# Designing a minibinder against MraZ

The target is the bacterial protein MraZ.

Target sequence: MSVRGRYQGDGIGLVDDKGRVAIPSALRTTLSANAPKANGKDGGTIIIGAHQKNRCLVAYDPGYVDILAERLDRRESENTSENGEYDYNIKRAAASGEAVPFDGSGRFIMPAFPRFYAGIKGHAFFYGVLDYIEIWDPATLIATDGMPPVVKEMARFYMAEKGVQL

Starting binder sequence: ESARARRRRRRLAGFARNFLDNFDLDDDDRRFFARVKEIAEGPPSKEELRSLLEQARAARDRYDREGEEFYEVAADFVVRELEALIAA

This is the structural model for those sequences.
Amino acid sequence: MSVRGRYQGDGIGLVDDKGRVAIPSALRTTLSANAPKANGKDGGTIIIGAHQKNRCLVAYDPGYVDILAERLDRRESENTSENGEYDYNIKRAAASGEAVPFDGSGRFIMPAFPRFYAGIKGHAFFYGVLDYIEIWDPATLIATDGMPPVVKEMARFYMAEKGVQL
Amino acid sequence: ESARARRRRRRLAGFARNFLDNFDLDDDDRRFFARVKEIAEGPPSKEELRSLLEQARAARDRYDREGEEFYEVAADFVVRELEALIAA
């Protein structure tokens, strides 16, 4: 019946000393639509895991875990030689994610290990990449080889709006 | 038990552990999340899942009445995961 929403959109969230941060509204809406609460009320759950290649986080709705596992099983049955590292990383991400609640305004407490792994301090850059969300420390994103220049400029632009020069 | 169900149980146990470790829970809430963790860690019977489901639904309703938004969302997640495990 319903088609899964794609994660599109981006934004900077301020992270307080307890790790509290808000998910940008477009991404929050998609998270809720992909895994609505049983009672229909606002809020939901975000799964957060460490990206296996980059010092960033991968985040998605609870419903995506089984879809991801099915996709990985299919790719393994078709051809694994060229895609072996990709498939391995995705399986590890699916196995290691932590479920975290967010309220109706999108606020959640980012767990300590993800914050440490990604080097997230006072700001978190959220970036939808269709099937999931990436969460980055903005300075780390800018320093990451292979990141599209436009995404680096987007992070610089948002941080400049917050009064921070990267 | 399927790999999907085992992954779901592991995720639920970690979810409960996060509350036990990182939230200031009163005795009743601590007992609730500790039970969620315990049931999720062992392979539970369907009866155990249904009993916990009733407790989770009651907790969700109570948190909603009390305006405890984070706990209400947490209990709703537990309800959803238990329903999926029972249906498996």

Every structure and outcome described here is a computed prediction, and none rests on a binding measurement.

## Helix 1 and helix 4

What does R11Y, in the binder's first helix, do to the starting design? In silico it makes no real difference, and the swap is not kept. Arg11 lies against the target's Ile47, Val65 and Ala99. Tyrosine keeps Ile47 and Val65, trades Ala99 for Gly97, and hydrogen bonds to the backbone of Ala94. Either side chain seems able to cover this mostly nonpolar patch.

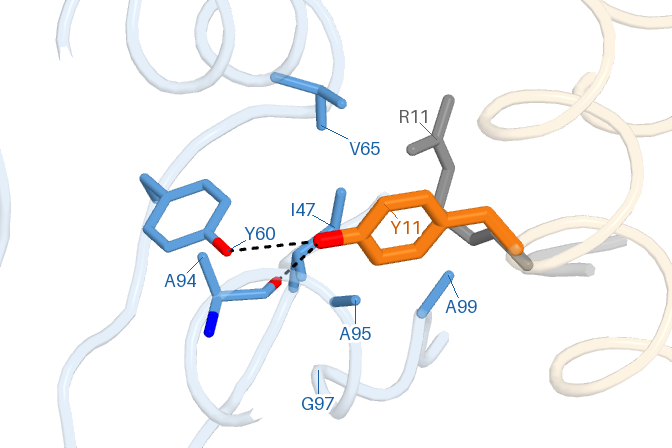
R11Y near the target's Ile47, Val65, Ala94 and Ala99, with the old side chain in gray, the new one in orange and target residues in blue. Each close-up shows one of several predicted models, with close polar atoms joined by dashes; the text counts only contacts that most of the models share.

How does the starting design respond to D76T, in helix 4? The swap is computed to be unfavorable and is dropped. Asp76 rests against Lys37 in a target loop, where a negative charge is a natural match. Threonine is neutral and branches close to the backbone, but this variant's placement is too uncertain to show which contacts change.

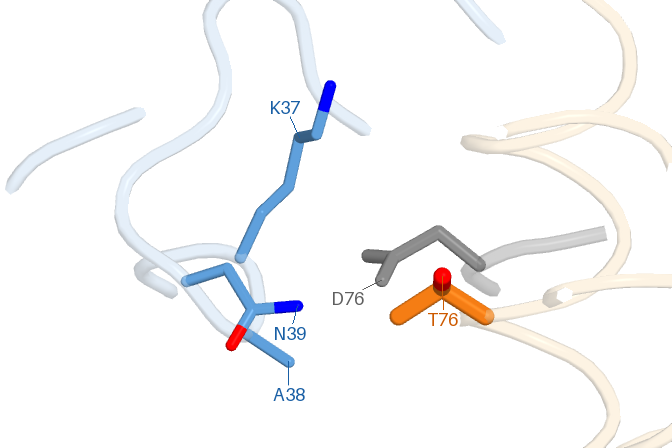
D76T beside the target's Lys37, Ala38 and Asn39.

What happens with F15Q, back in helix 1? This variant outperforms the starting design by a wide margin in silico and becomes the best design so far. Phe15 covers the target's Ala99, Val100 and Pro101, whereas glutamine only grazes Ala99. Elsewhere, the binder's Arg7 reaches target Ala69, its Arg11 forms a salt bridge with Asp66, and its Arg60 meets Asn39. The bulky ring may have kept the binder from settling into a better position.

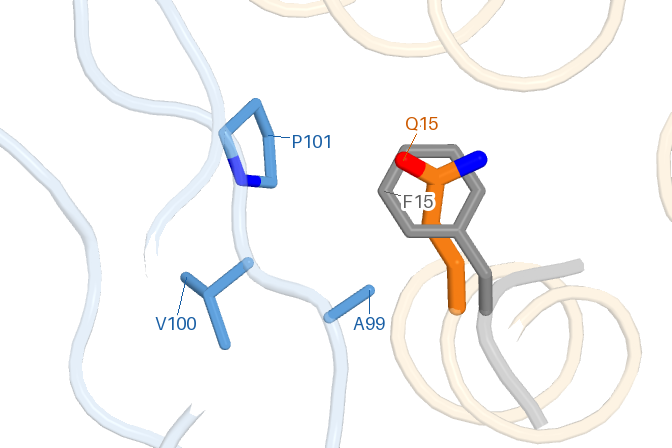
F15Q next to the target's Ala99, Val100 and Pro101.

## Along the face of helix 4

With Gln15 in place, how does F70L fare? It is computed to be favorable and is carried forward. The binder's Phe70 touches the target's Phe102, Asp103, Arg107, Phe108 and Ile109. Leucine gives up Arg107 and Phe108, keeps the rest and adds Pro101, while the binder's Arg80 gains a hydrogen bond to the backbone of target Ala35. A smaller hydrophobic side chain may fit more comfortably against these strands.

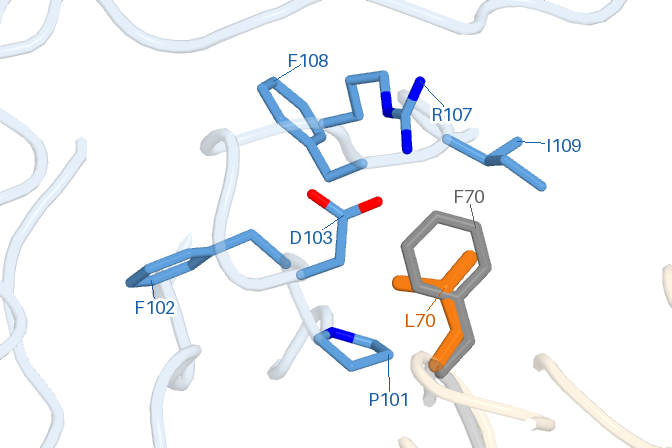
F70L against the target's Pro101, Phe102, Asp103 and Ile109.

What about reversing the neighboring charge with E69R? The variant badly underperforms the best design so far in silico, so Glu69 stays. The binder's glutamate lies against the target's Asp103, despite their like charges, and hydrogen bonds to the backbone of Gly104. Arginine looks like a natural partner for Asp103, yet it hardly reaches that residue and loses the hydrogen bond. An opposite charge probably helps only if the side chain can put it in the right place.

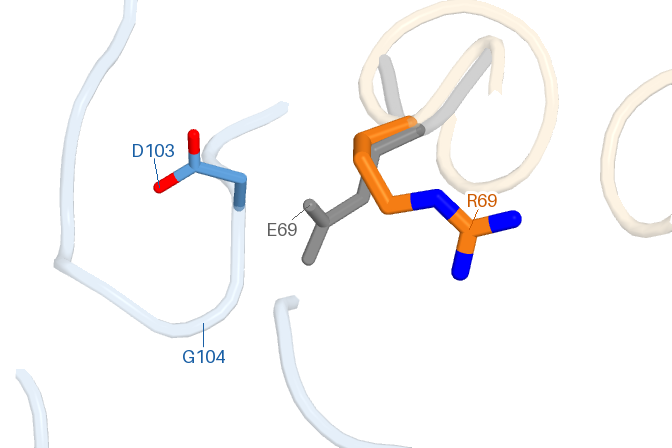
E69R near the target's Asp103 and Gly104.

Further along the helix, what is the effect of F77M? It is computed to be strongly unfavorable and is discarded. The binder's Phe77 sits against the target's Thr45, Pro62 and Ala99. Methionine only brushes Thr45 and Ala99 and leaves Pro62, and the binder's Arg80 loses its hydrogen bond to Ala35. A slender, flexible chain seems a poor substitute for a broad ring here.

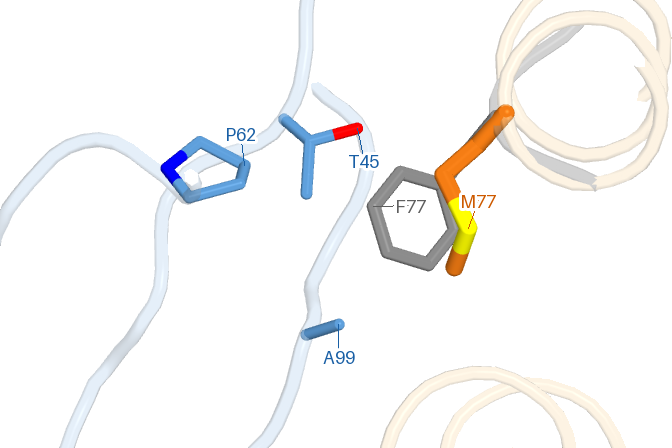
F77M among the target's Thr45, Pro62 and Ala99.

What comes of changing two helix 4 positions together in V73S/R80V? The pair outperforms the best design so far in silico, and both swaps are kept. Val73 touches the target's Lys37, Gly44 and Pro101, while serine instead hydrogen bonds to the backbone of Phe102. Arg80 bonds to the backbone of target Ala35 and Pro36, while valine leans on Ala38.

The binder's Asp64 also settles against target Lys41, although Glu69 loses its bond to Gly104 and Leu70 leaves Pro101. A small hydroxyl group suits an exposed backbone, and valine suits an alanine neighbor, but neither swap can be credited alone.

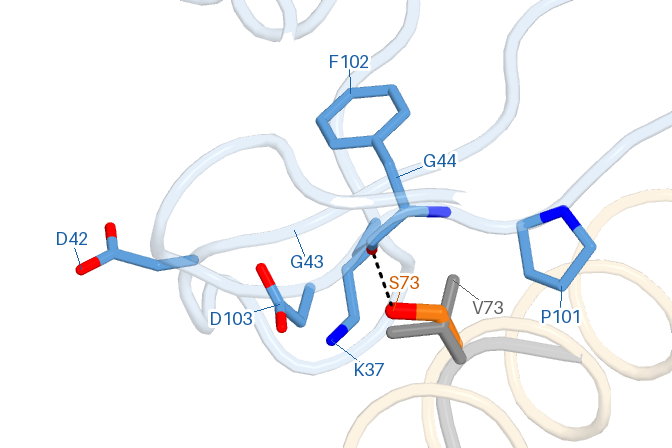
V73S near the target's Lys37, Gly44, Pro101 and Phe102.

How does leucine do at position 77, in F77L? The variant falls far below the best design so far in silico, and Phe77 remains. Leucine holds on to the target's Thr45 and Ala99 but, like methionine, misses Pro62. Being hydrophobic is apparently not enough, and the ring's reach or flat shape may be what counts.

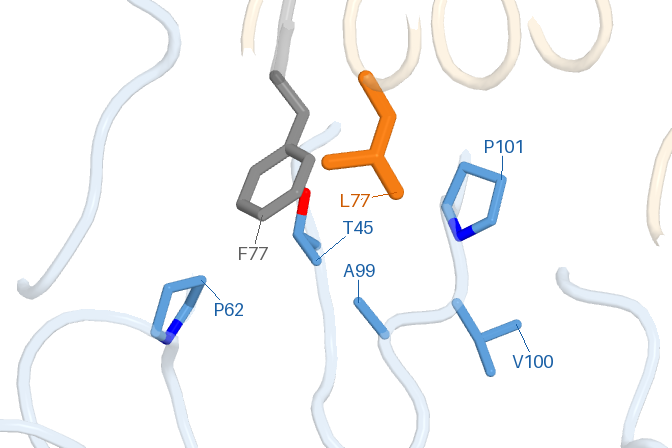
F77L beside the target's Thr45, Pro62 and Ala99.

## Position 70 and the binder's first helix and loop

What does R11G/L70E do, with one swap in helix 1 and the other in helix 4? The combination is computed to be unfavorable, and neither swap is kept. The binder's Arg11 now rests on target Val65, a contact that glycine gives up for a faint touch on Ala99. Glu70 forms a salt bridge with the target's Arg20 but abandons Leu70's contacts with Phe102, Asp103 and Ile109. The cost could come from lost nonpolar contact at either site, or from glycine's tendency to loosen a helix.

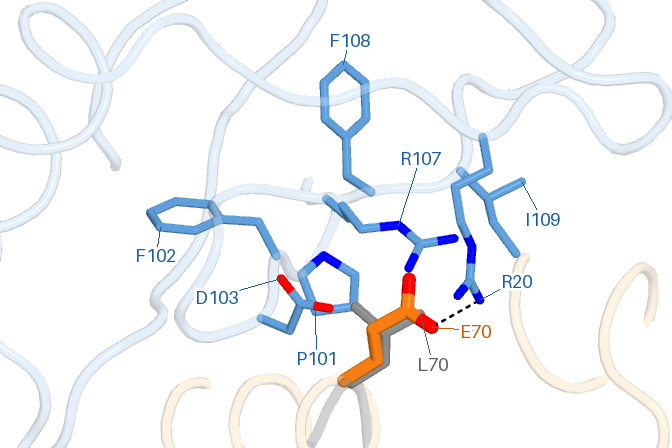
L70E with the target's Arg20, Phe102, Asp103 and Ile109.

And F23H/L70I, which pairs a loop swap with another choice at position 70? It comes out about level in silico, so the best design so far is unchanged. The binder's Phe23 lies on target Ile109, which histidine only skims. Ile70 keeps Phe102 and Asp103 and exchanges Ile109 for Pro101. Looser contact with Ile109 seems tolerable in this pairing, though one swap could be offsetting the other.

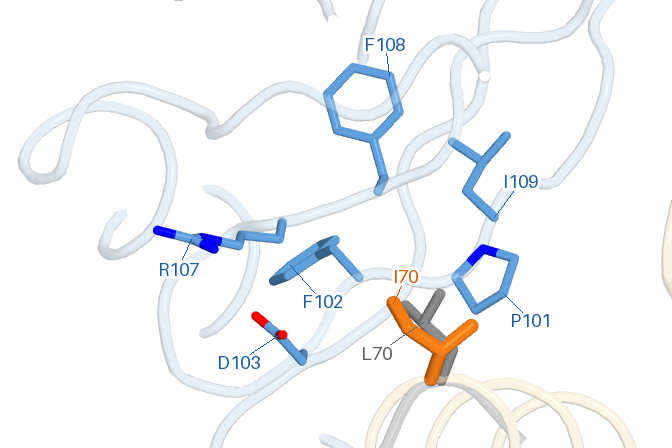
L70I against the target's Pro101, Phe102, Asp103 and Ile109.

## The flanks of the interface

In helix 3, what follows from D64Y? The computed effect is neutral, and the swap is not adopted. The binder's Asp64 both touches the target's Lys41 and forms a salt bridge with it. Tyrosine keeps the touch without the charge pairing. That salt bridge may be worth little, as is common near solvent, or a ring lying along the lysine may make up for it.

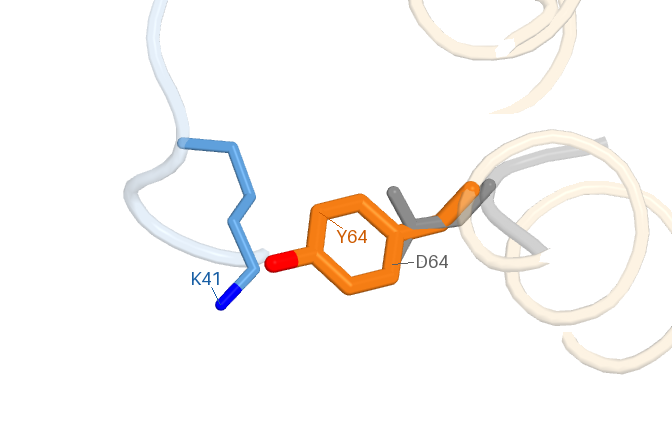
D64Y beside the target's Lys41.

How does N18L, in helix 1, compare? It neither outperforms nor underperforms the best design so far in silico, and it is set aside. The binder's Asn18 has only a slight contact with target Glu98, while leucine reaches Val100 and Pro111. These are suitable partners for a hydrophobic side chain, so the contacts alone do not explain why nothing is gained.

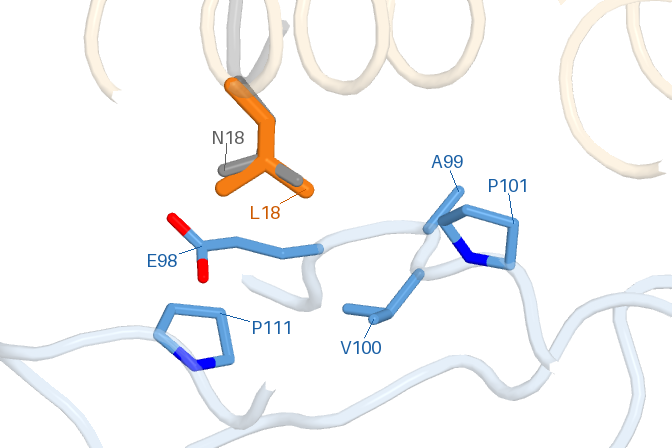
N18L near the target's Glu98, Val100 and Pro111.

## Helix 4 at the target's Pro62 and Lys37

What does F77Y do to the best design so far? The two are computed to be about equal, and phenylalanine is retained. Tyrosine preserves the contacts with the target's Thr45, Pro62 and Ala99, and its hydroxyl brings no evident benefit. Both aromatic residues reach Pro62, while methionine and leucine do not, which supports the inference that this site favors a ring.

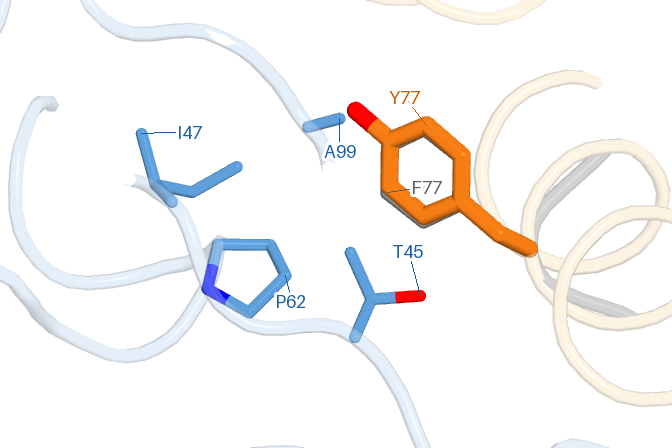
F77Y among the target's Thr45, Ile47, Pro62 and Ala99.

What happens when a charged residue of helix 4 turns nonpolar in E72L? The variant underperforms heavily in silico and is dropped. The binder's Glu72 forms a salt bridge with target Lys37 and a hydrogen bond with Asn39. Leucine can make neither and rests against Lys41 instead. The binder's Arg60, Asp64 and Leu70 also lose their respective contacts with Asn39, Lys41 and Ile109, although other contacts appear along helix 4. The carboxylate probably helps hold this target loop against the binder.

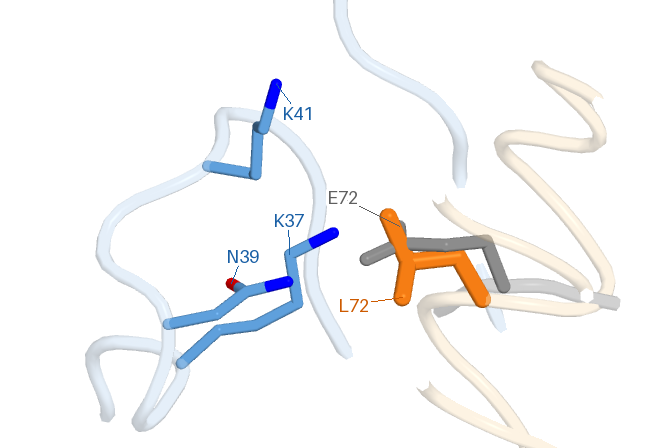
E72L facing the target's Lys37, Asn39 and Lys41.

And if the same side chain is shortened, in E72D? The computed outcome is essentially unchanged, so Glu72 stays. Aspartate keeps both the salt bridge to target Lys37 and the hydrogen bond to Asn39, with some reshuffling of contacts elsewhere on the helix. Read alongside the leucine variant, this suggests that the acidic group matters more than the length of the chain carrying it.

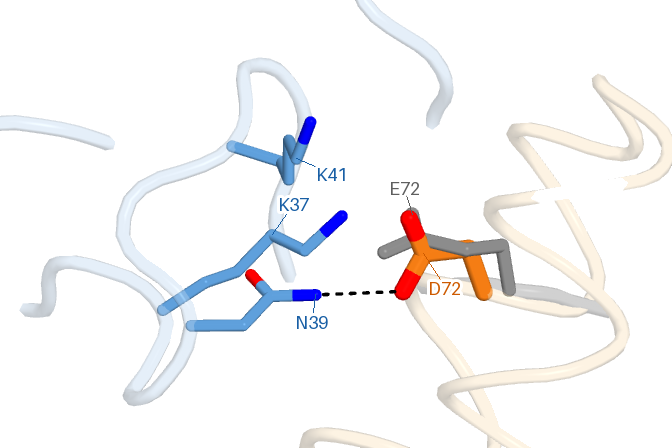
E72D facing the target's Lys37, Asn39 and Lys41.

## Helix 1 at the target's Pro101

What is the result of Q15M/F19V, two swaps a turn apart in helix 1? The variant roughly matches the best design so far in silico and is not carried forward. Methionine makes firmer contact with the target's Thr45, Ala99 and Pro101, which Gln15 only grazes. Val19 loses Phe19's hold on Pro101 and finds no lasting partner, while the binder's Phe23 picks up that proline. Gains and losses may cancel, but the pair at least suggests that position 15 need not be polar.

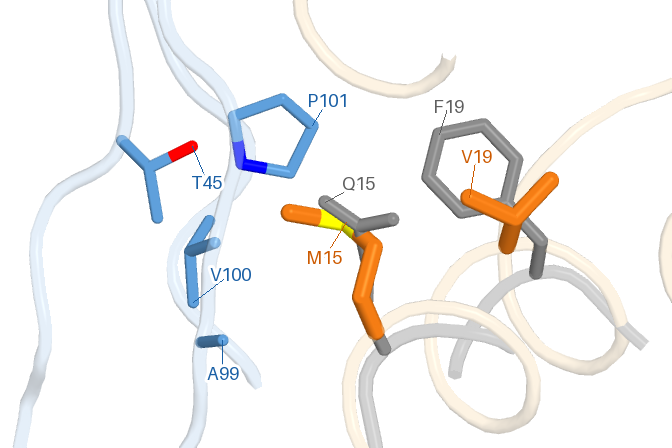
Q15M/F19V near the target's Thr45, Ala99, Val100 and Pro101.

## What MraZ wants from a binder

The best design overall carries F15Q/F70L/V73S/R80V. It far outperforms the starting design in silico, and its interface is predicted with confidence.

Final binder sequence: ESARARRRRRRLAGQARNFLDNFDLDDDDRRFFARVKEIAEGPPSKEELRSLLEQARAARDRYDREGEELYESAADFVVVELEALIAA

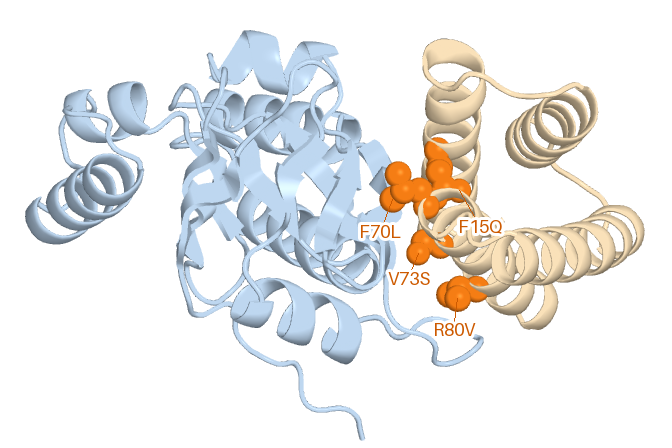
The whole final complex, with the target in pale blue, the binder in pale orange and the side chains that differ from the start as orange spheres.

The predictions favor an interface carried mainly by the binder's helix 4. Position 77 calls for an aromatic ring, phenylalanine or tyrosine, spanning the target's Thr45, Pro62 and Ala99. Position 72 calls for glutamate or aspartate to engage Lys37 and Asn39. Asp76, which in the final model hydrogen bonds to the backbone of that same loop, is preferred to threonine.

Against the target's Phe102, Asp103 and Ile109, the predictions favor leucine over phenylalanine at binder position 70, with Glu69 retained beside it. Ser73 and Val80 are favored as a pair. In helix 1, glutamine at position 15 is much preferred to phenylalanine, while Tyr11, Leu18 and, in helix 3, Tyr64 are each tolerated without benefit.

The choices to avoid, by these predictions, are methionine or leucine at binder position 77, leucine at 72, arginine at 69, threonine at 76, and Gly11 combined with Glu70. Extra hydrophobic contact or an apparent charge match is not enough on this surface, where the fit of each side chain seems to matter more.